# Nanobody substitutions against an anti-sigma B factor antagonist

The target is an anti-sigma B factor antagonist from Xanthomonadales.

Target sequence: MSSEPAARSDGTTVALTGPATLAAMDRLLAALPEQAEHLDLSAVERVDTAGLAAIADWLARIERSQGRRPQVHGQPPGLAALCKAYRIEPDFSDFP

Starting nanobody, numbered sequentially like the target: QVQLVESGGGSAQPGGSLRLSCAVSGSTSSRLAMGWFRQAPGKQRELVARITIFAPNPNYADSVKGRFTISRDNGWNTVYLQSNSLKPEDSAVYYCNVISVPLGSFDPDEYWGQGTQVTVSS

This is the structural model for those sequences.
Amino acid sequence: MSSEPAARSDGTTVALTGPATLAAMDRLLAALPEQAEHLDLSAVERVDTAGLAAIADWLARIERSQGRRPQVHGQPPGLAALCKAYRIEPDFSDFP
Amino acid sequence: QVQLVESGGGSAQPGGSLRLSCAVSGSTSSRLAMGWFRQAPGKQRELVARITIFAPNPNYADSVKGRFTISRDNGWNTVYLQSNSLKPEDSAVYYCNVISVPLGSFDPDEYWGQGTQVTVSS
């Protein structure tokens, strides 16, 4: 993995790599495409709160333009801890 | 300033339905989670339904699964709770809850609405 964010798209799935952090913000925003049905975060090196906010904004923008939010996959380093700290955990019991 | 305004509460008969809405205004920063909590007199506030940015599906309390449906608009500015097959034990003040990153910050914060009363008669 390089220390620079990158995205690869097959037209439906966007696979993000590298850091999703404040330090990499301009490159992260430039790498994210304008169309997606899936966002794969499994190869992301790390996430901080700025990266989290940028991903959230991107998902909202795609949904506004396409009418459907991309589905998010993967648990990059740091994501679970951030979600717990800010009470945005995806899972609170037996939901699928 | 982020402001949350609930609406759609009121009275219902058992088996009836109500649709709650929460409009989120103010700050234009990222929304990370939206949901509904409720509090009956003498009880603790409890989760009813919640959408988070990374969950594939909404999370529901066991007591409302199959009866309540949470949804939101594409912009994350309004969250809804369609409350069907209402029971007297659903009577409570329902609170909108939002986790959002304030404009000019990178740290998420939590916001609560003023609450809207739902009363299901027996």

All structures and binding changes here are computed rather than measured.

## CDR3 and CDR1

Problem: Is E to Y at nanobody position 110 predicted to improve binding, or is it a liability?

Solution: It's a predicted liability. E110, in CDR3, forms a salt bridge with target R87. Tyrosine instead rests against target Y86 and hydrogen bonds to its backbone, which apparently cannot replace the charge pair.

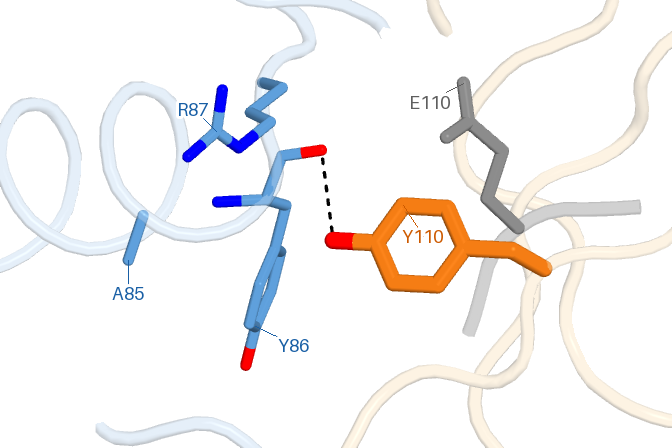
E to Y at position 110 near target Y86 and R87, with the old side chain gray, the new one orange and target residues blue. In every panel, a dashed line is a polar contact in that particular model; a bond that most other predictions lack is treated as absent in the text.

Problem: Assess whether A to Y at position 33, in CDR1, is likely to gain or lose predicted affinity.

Solution: Likely to lose affinity. Alanine only grazes target I88, while tyrosine packs against R87 and I88. However, binder I99 loses I88 and binder A55 loses target P90, suggesting that the ring displaces existing packing.

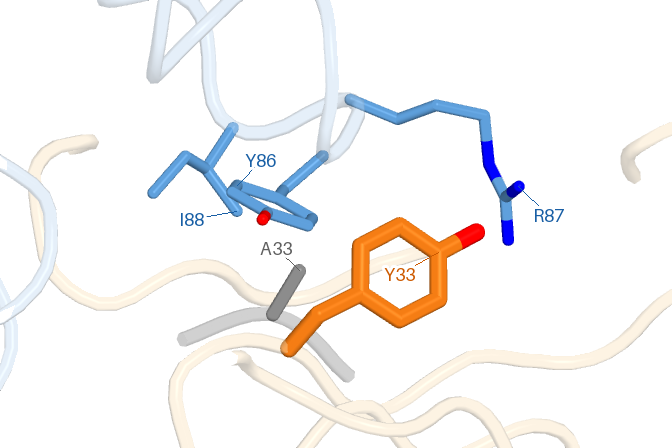
A to Y at position 33, beside target R87 and I88.

Problem: With S to I at position 30, also in CDR1, is binding predicted to be stronger or weaker?

Solution: Stronger, and this becomes the parent sequence. Serine hydrogen bonds to target D57 and the A53 backbone. Isoleucine gives up both bonds but covers A53, A56 and D57, so this alanine-rich helix face seems to favor nonpolar packing.

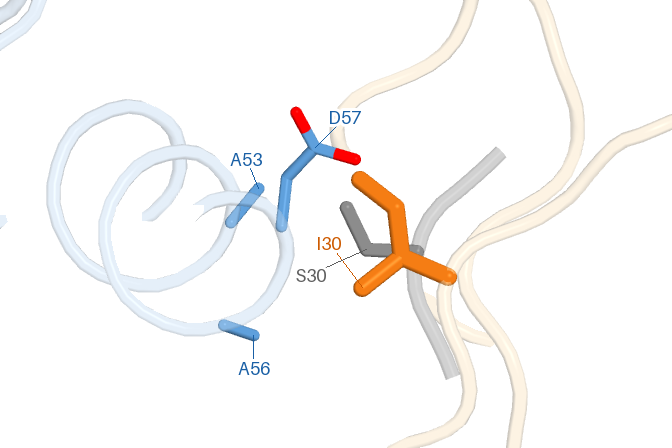
S to I at position 30, beside target A53, A56 and D57.

## The hydrophobic contacts of all three loops

Problem: Is combining L to F at position 32, F to V at position 54 and F to Y at position 106 a predicted improvement over the parent sequence?

Solution: No, it's a large step backward. In the parent sequence, L32 touches target L52 and I88, CDR2's F54 sits among L52, L59, V72, L79 and C83, and CDR3's F106 covers L22, T49 and A50. The variant cannot be placed reliably, and this round cannot separate the three effects.

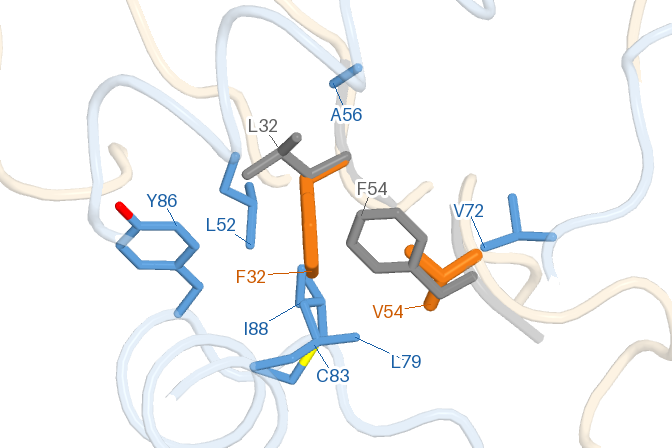
F to V at position 54 and L to F at position 32, overlaid on the parent pose near target L52, L79 and I88.

Problem: Do F to L at position 54, P to S at position 56 and V to I at position 101 improve predicted binding, or are they a liability?

Solution: They improve predicted binding, and all three carry forward. L54 keeps only target L79 from phenylalanine's cluster. Where P56 and V101 had no lasting contacts, S56 hydrogen bonds to target Q71 and I101 packs against target A53. Binder N57 also gains a hydrogen bond to target D94. These additions may outweigh the lost packing, but no substitution can be credited alone.

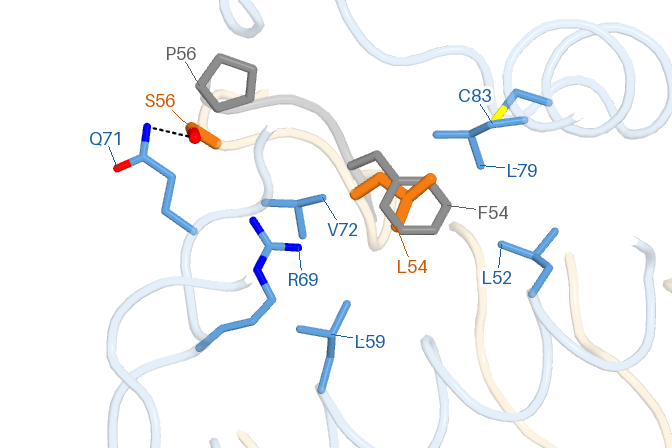
F to L at position 54 and P to S at position 56, near target Q71 and L79.

## Around target I88 and P90

Problem: Assess the likely change in affinity from L to G at position 32, T to N at position 52 and I to Q at position 99.

Solution: A large loss is predicted. All three original residues pack against target I88; T52 also makes a backbone hydrogen bond to target R69, and I99 touches R87. No dependable pose emerges, plausibly because glycine and two polar amides strip away I88's nonpolar surroundings.

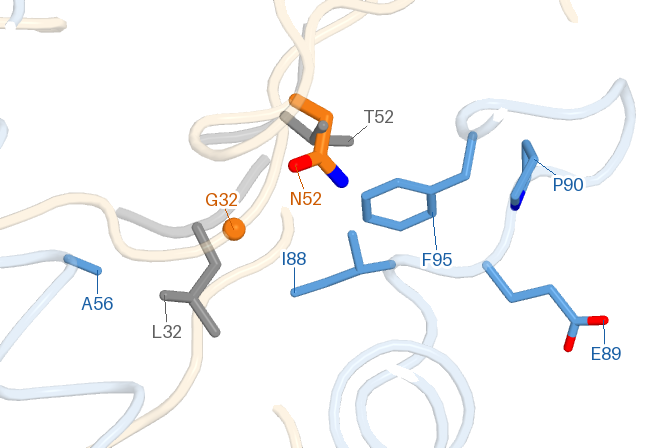
T to N at position 52 and L to G at position 32, near target I88.

Problem: Does L to F at position 32 alone make a stronger or weaker predicted binder than the parent sequence?

Solution: Much weaker. Phenylalanine keeps leucine's contact with target I88 and adds L52, but the pose shifts. Binder A55 loses target P90, and binder I99 loses R87. The ring seems to fit poorly here, which may also have hurt in round 4.

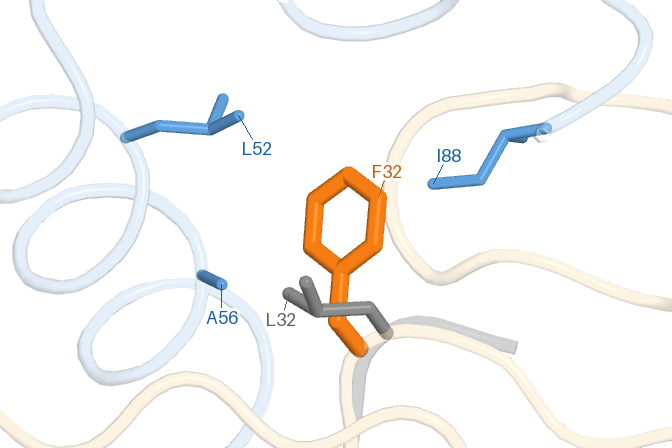
L to F at position 32, beside target L52 and I88.

Problem: Is A to E at position 55 with N to G at position 57, both in CDR2, a predicted improvement?

Solution: No, it's a major step backward. E55 retains the backbone hydrogen bond to target R69 but loses alanine's packing on P90, while G57 loses the bond to target D94. Glutamate may also be unwelcome near the target's acidic D91 and D94.

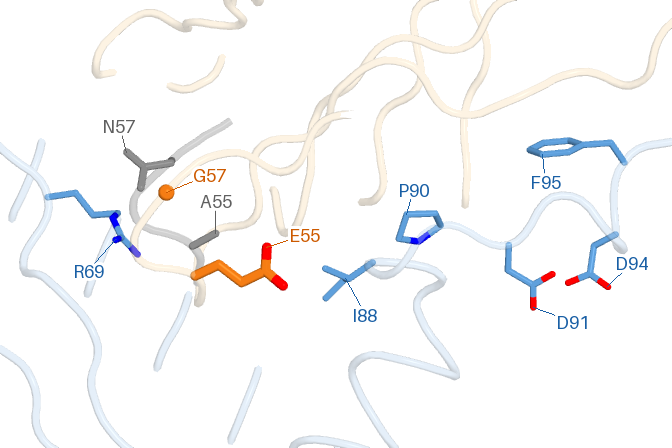
A to E at position 55 and N to G at position 57, near target R69, P90 and D94.

Problem: Does L to F at position 32 with I to L at position 99 help predicted binding, or is it a liability?

Solution: It's a serious predicted liability. F32 again adds target L52, while L99 keeps I88 and trades R87 for Y86. Binder T52 loses its bond to target R69, and binder L54 slips off L79. F32 alone was already very costly, so L99 offers no rescue, though its own effect is unclear.

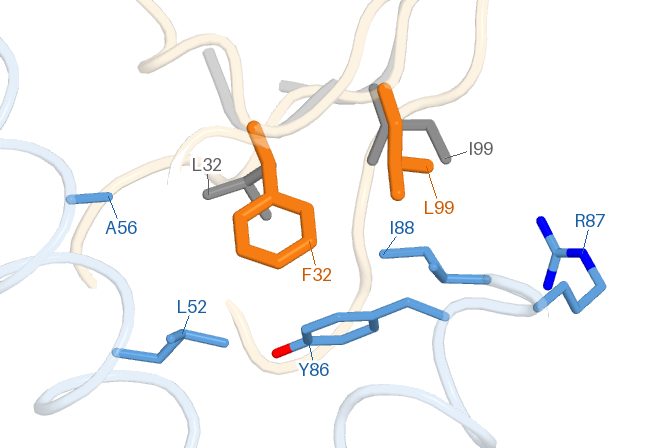
I to L at position 99 and L to F at position 32, near target L52, Y86 and I88.

## CDR3 beside target T49 and Y86

Problem: Assess whether D to T at position 107 with P to M at position 108 is likely to gain or lose affinity.

Solution: A loss is predicted. D107 only brushes target T49 and Y86, and T107 makes no stable contact. M108 packs against Y86 as proline did. Binder N57 loses its bond to target D94, and removing the rigid proline may loosen the loop.

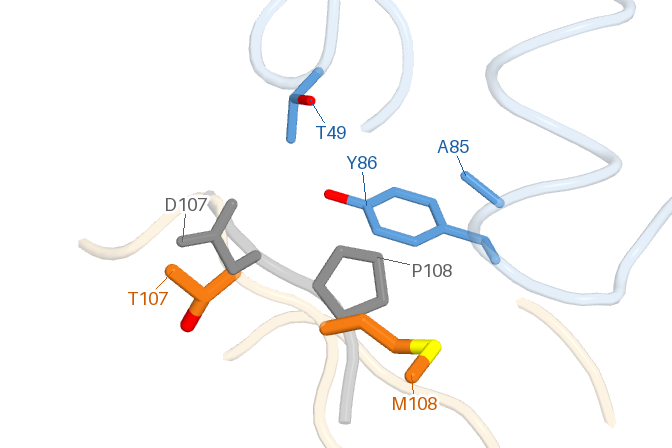
P to M at position 108 and D to T at position 107, near target T49 and Y86.

Problem: With T to S at position 52, F to Y at position 106 and P to I at position 108, is predicted binding stronger or weaker?

Solution: Weaker. Y106 keeps phenylalanine's contacts, and I108 adds target T49. S52 keeps its bond to target R69 but leaves I88 for E89. Binder R50 also presses against target R87, putting two positive charges together. Repulsion, reduced I88 packing or the missing proline could each contribute.

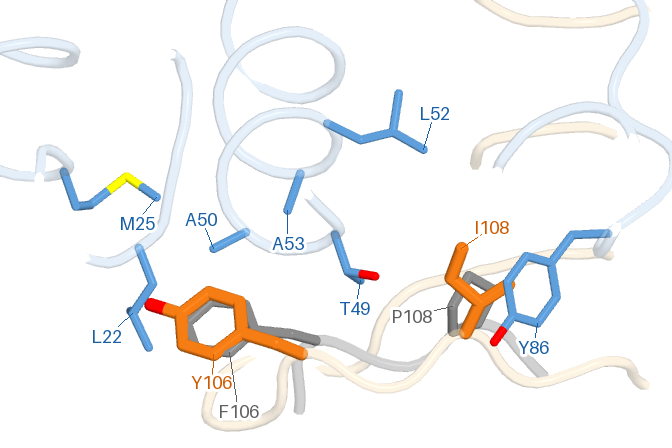
F to Y at position 106 and P to I at position 108, near target L22, T49, A50 and Y86.

## CDR2 and its neighbors

Problem: Is R to N at position 50 with A to G at position 55 a predicted improvement over the parent sequence?

Solution: Yes, an improvement, and both carry forward. N50 gives up arginine's hydrogen bond to the target R87 backbone. G55 loses target P90 but keeps its backbone bond to R69. Meanwhile, binder A33 settles against target I88, and binder N59 bonds to the E89 backbone. Less bulk and less positive charge near R87 may permit closer seating, though neither substitution is tested alone.

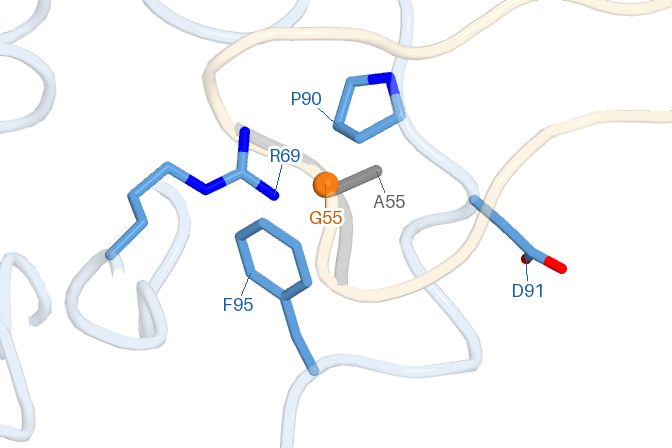
A to G at position 55, beside target R69 and P90.

Problem: Are L to R at position 32, I to V at position 53 and N to Q at position 59 predicted to improve binding, or are they a liability?

Solution: They're a severe predicted liability. In the parent sequence, L32 contacts target I88, I53 contacts A56 and L59, and N59 bonds to the E89 backbone. The variant has no trustworthy pose. Placing a charge against nonpolar I88 is a plausible cause, but the other substitutions may contribute.

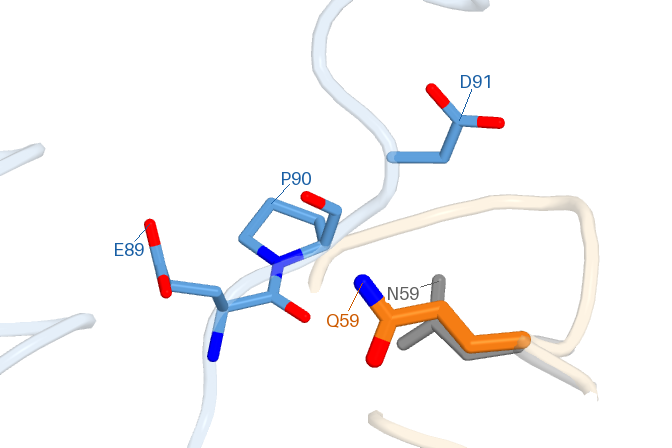
N to Q at position 59, overlaid on the parent pose near target E89 and P90.

Problem: Assess whether I to W at position 53 is likely to gain or lose predicted affinity.

Solution: Likely to lose a great deal. I53 fits against target A56 and L59 while its backbone bonds to R69. With tryptophan, no convincing binding arrangement is found, suggesting that the indole is too large for this spot on the helix.

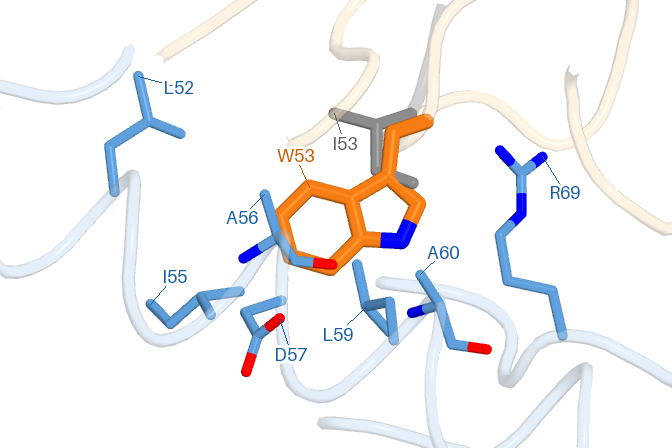
I to W at position 53, overlaid on the parent pose near target A56, L59 and R69.

Problem: Does G to L at position 55 give stronger or weaker predicted binding?

Solution: Far weaker. Leucine preserves the backbone bond to target R69 and adds packing on E89, but binder N57 and N59 lose their bonds to target D94 and E89. Consistent with the glutamate variant, this position seems to need a very small residue.

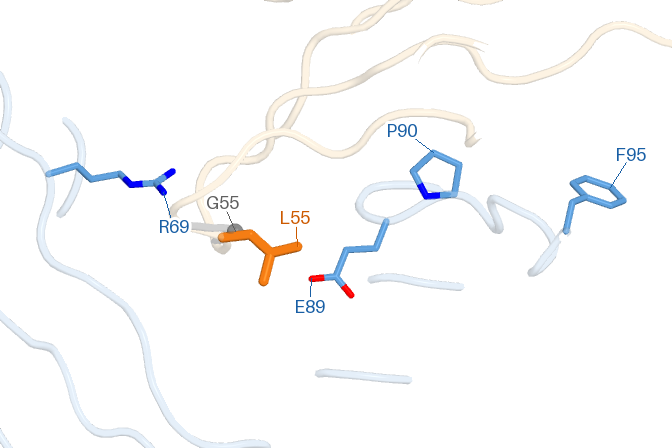
G to L at position 55, beside target R69, E89 and P90.

## The contacts with target L59 and Y86

Problem: Is I to T at position 53 with P to S at position 108 a predicted improvement?

Solution: No, it's a step backward. The smaller, more polar T53 keeps target A56 and R69 but loses L59. S108 still touches target Y86, while binder F106 loses T49. Thinner packing at either site could explain the decline.

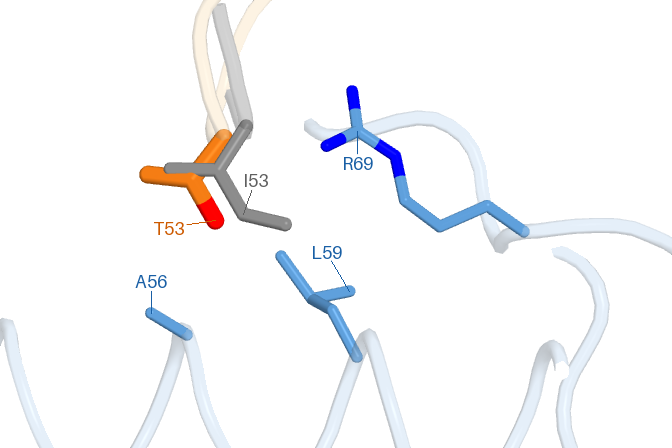
I to T at position 53, beside target A56, L59 and R69.

Problem: Does P to Y at position 108 improve predicted binding, or is it a liability?

Solution: It's a major predicted liability. Tyrosine contacts target Y86 just as proline does, so local contacts do not explain the loss. In CDR2, N57 and N59 lose their bonds to target D94 and E89. Every variant replacing P108 fares worse, suggesting that proline holds a useful loop shape.

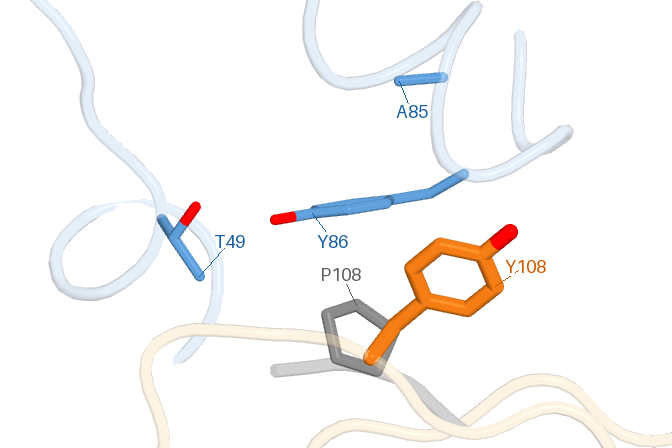
P to Y at position 108, near target T49 and Y86.

## What the target favors

The best design comes from round 12 and is predicted to bind far better than the start, with a confidently modelled interface. It carries the substitutions I30, N50, L54, G55, S56 and I101.

Final sequence: QVQLVESGGGSAQPGGSLRLSCAVSGSTSIRLAMGWFRQAPGKQRELVANITILGSNPNYADSVKGRFTISRDNGWNTVYLQSNSLKPEDSAVYYCNVISIPLGSFDPDEYWGQGTQVTVSS

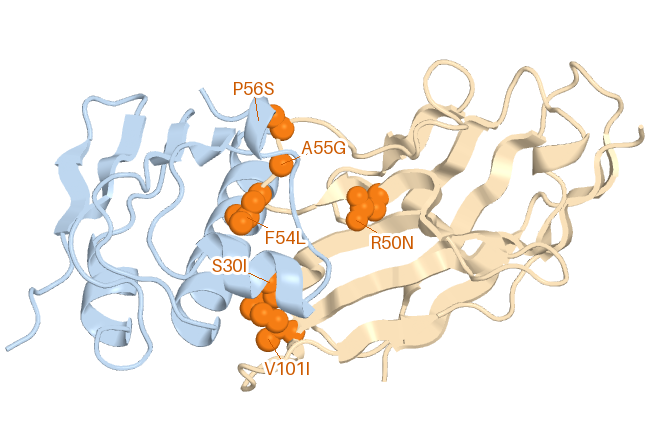
The final complex, with the target pale blue, the nanobody pale orange and side chains that differ from the start as orange spheres.

The predictions favor medium aliphatic side chains at the center: binder I30, I53 and I101 along the target helix bearing A53, A56 and L59, L54 against target L79, and L32 and I99 around target I88, with a small A33 alongside. Binder F106 covers target L22, T49 and A50, and P108 meets Y86.

Polar contacts complete the modelled interface. Binder T52, I53 and G55 make backbone hydrogen bonds to target R69, while S56, N57 and N59 bond to target Q71, D94 and E89. An acidic E110 pairs with target R87, and framework R72 and W76 engage target E63.

The predictions argue against aromatic bulk at positions 32, 33 and 53, a large side chain at 55, and replacing P108 or E110. An added contact is a poor bargain when it disturbs the packing and hydrogen bonds already there.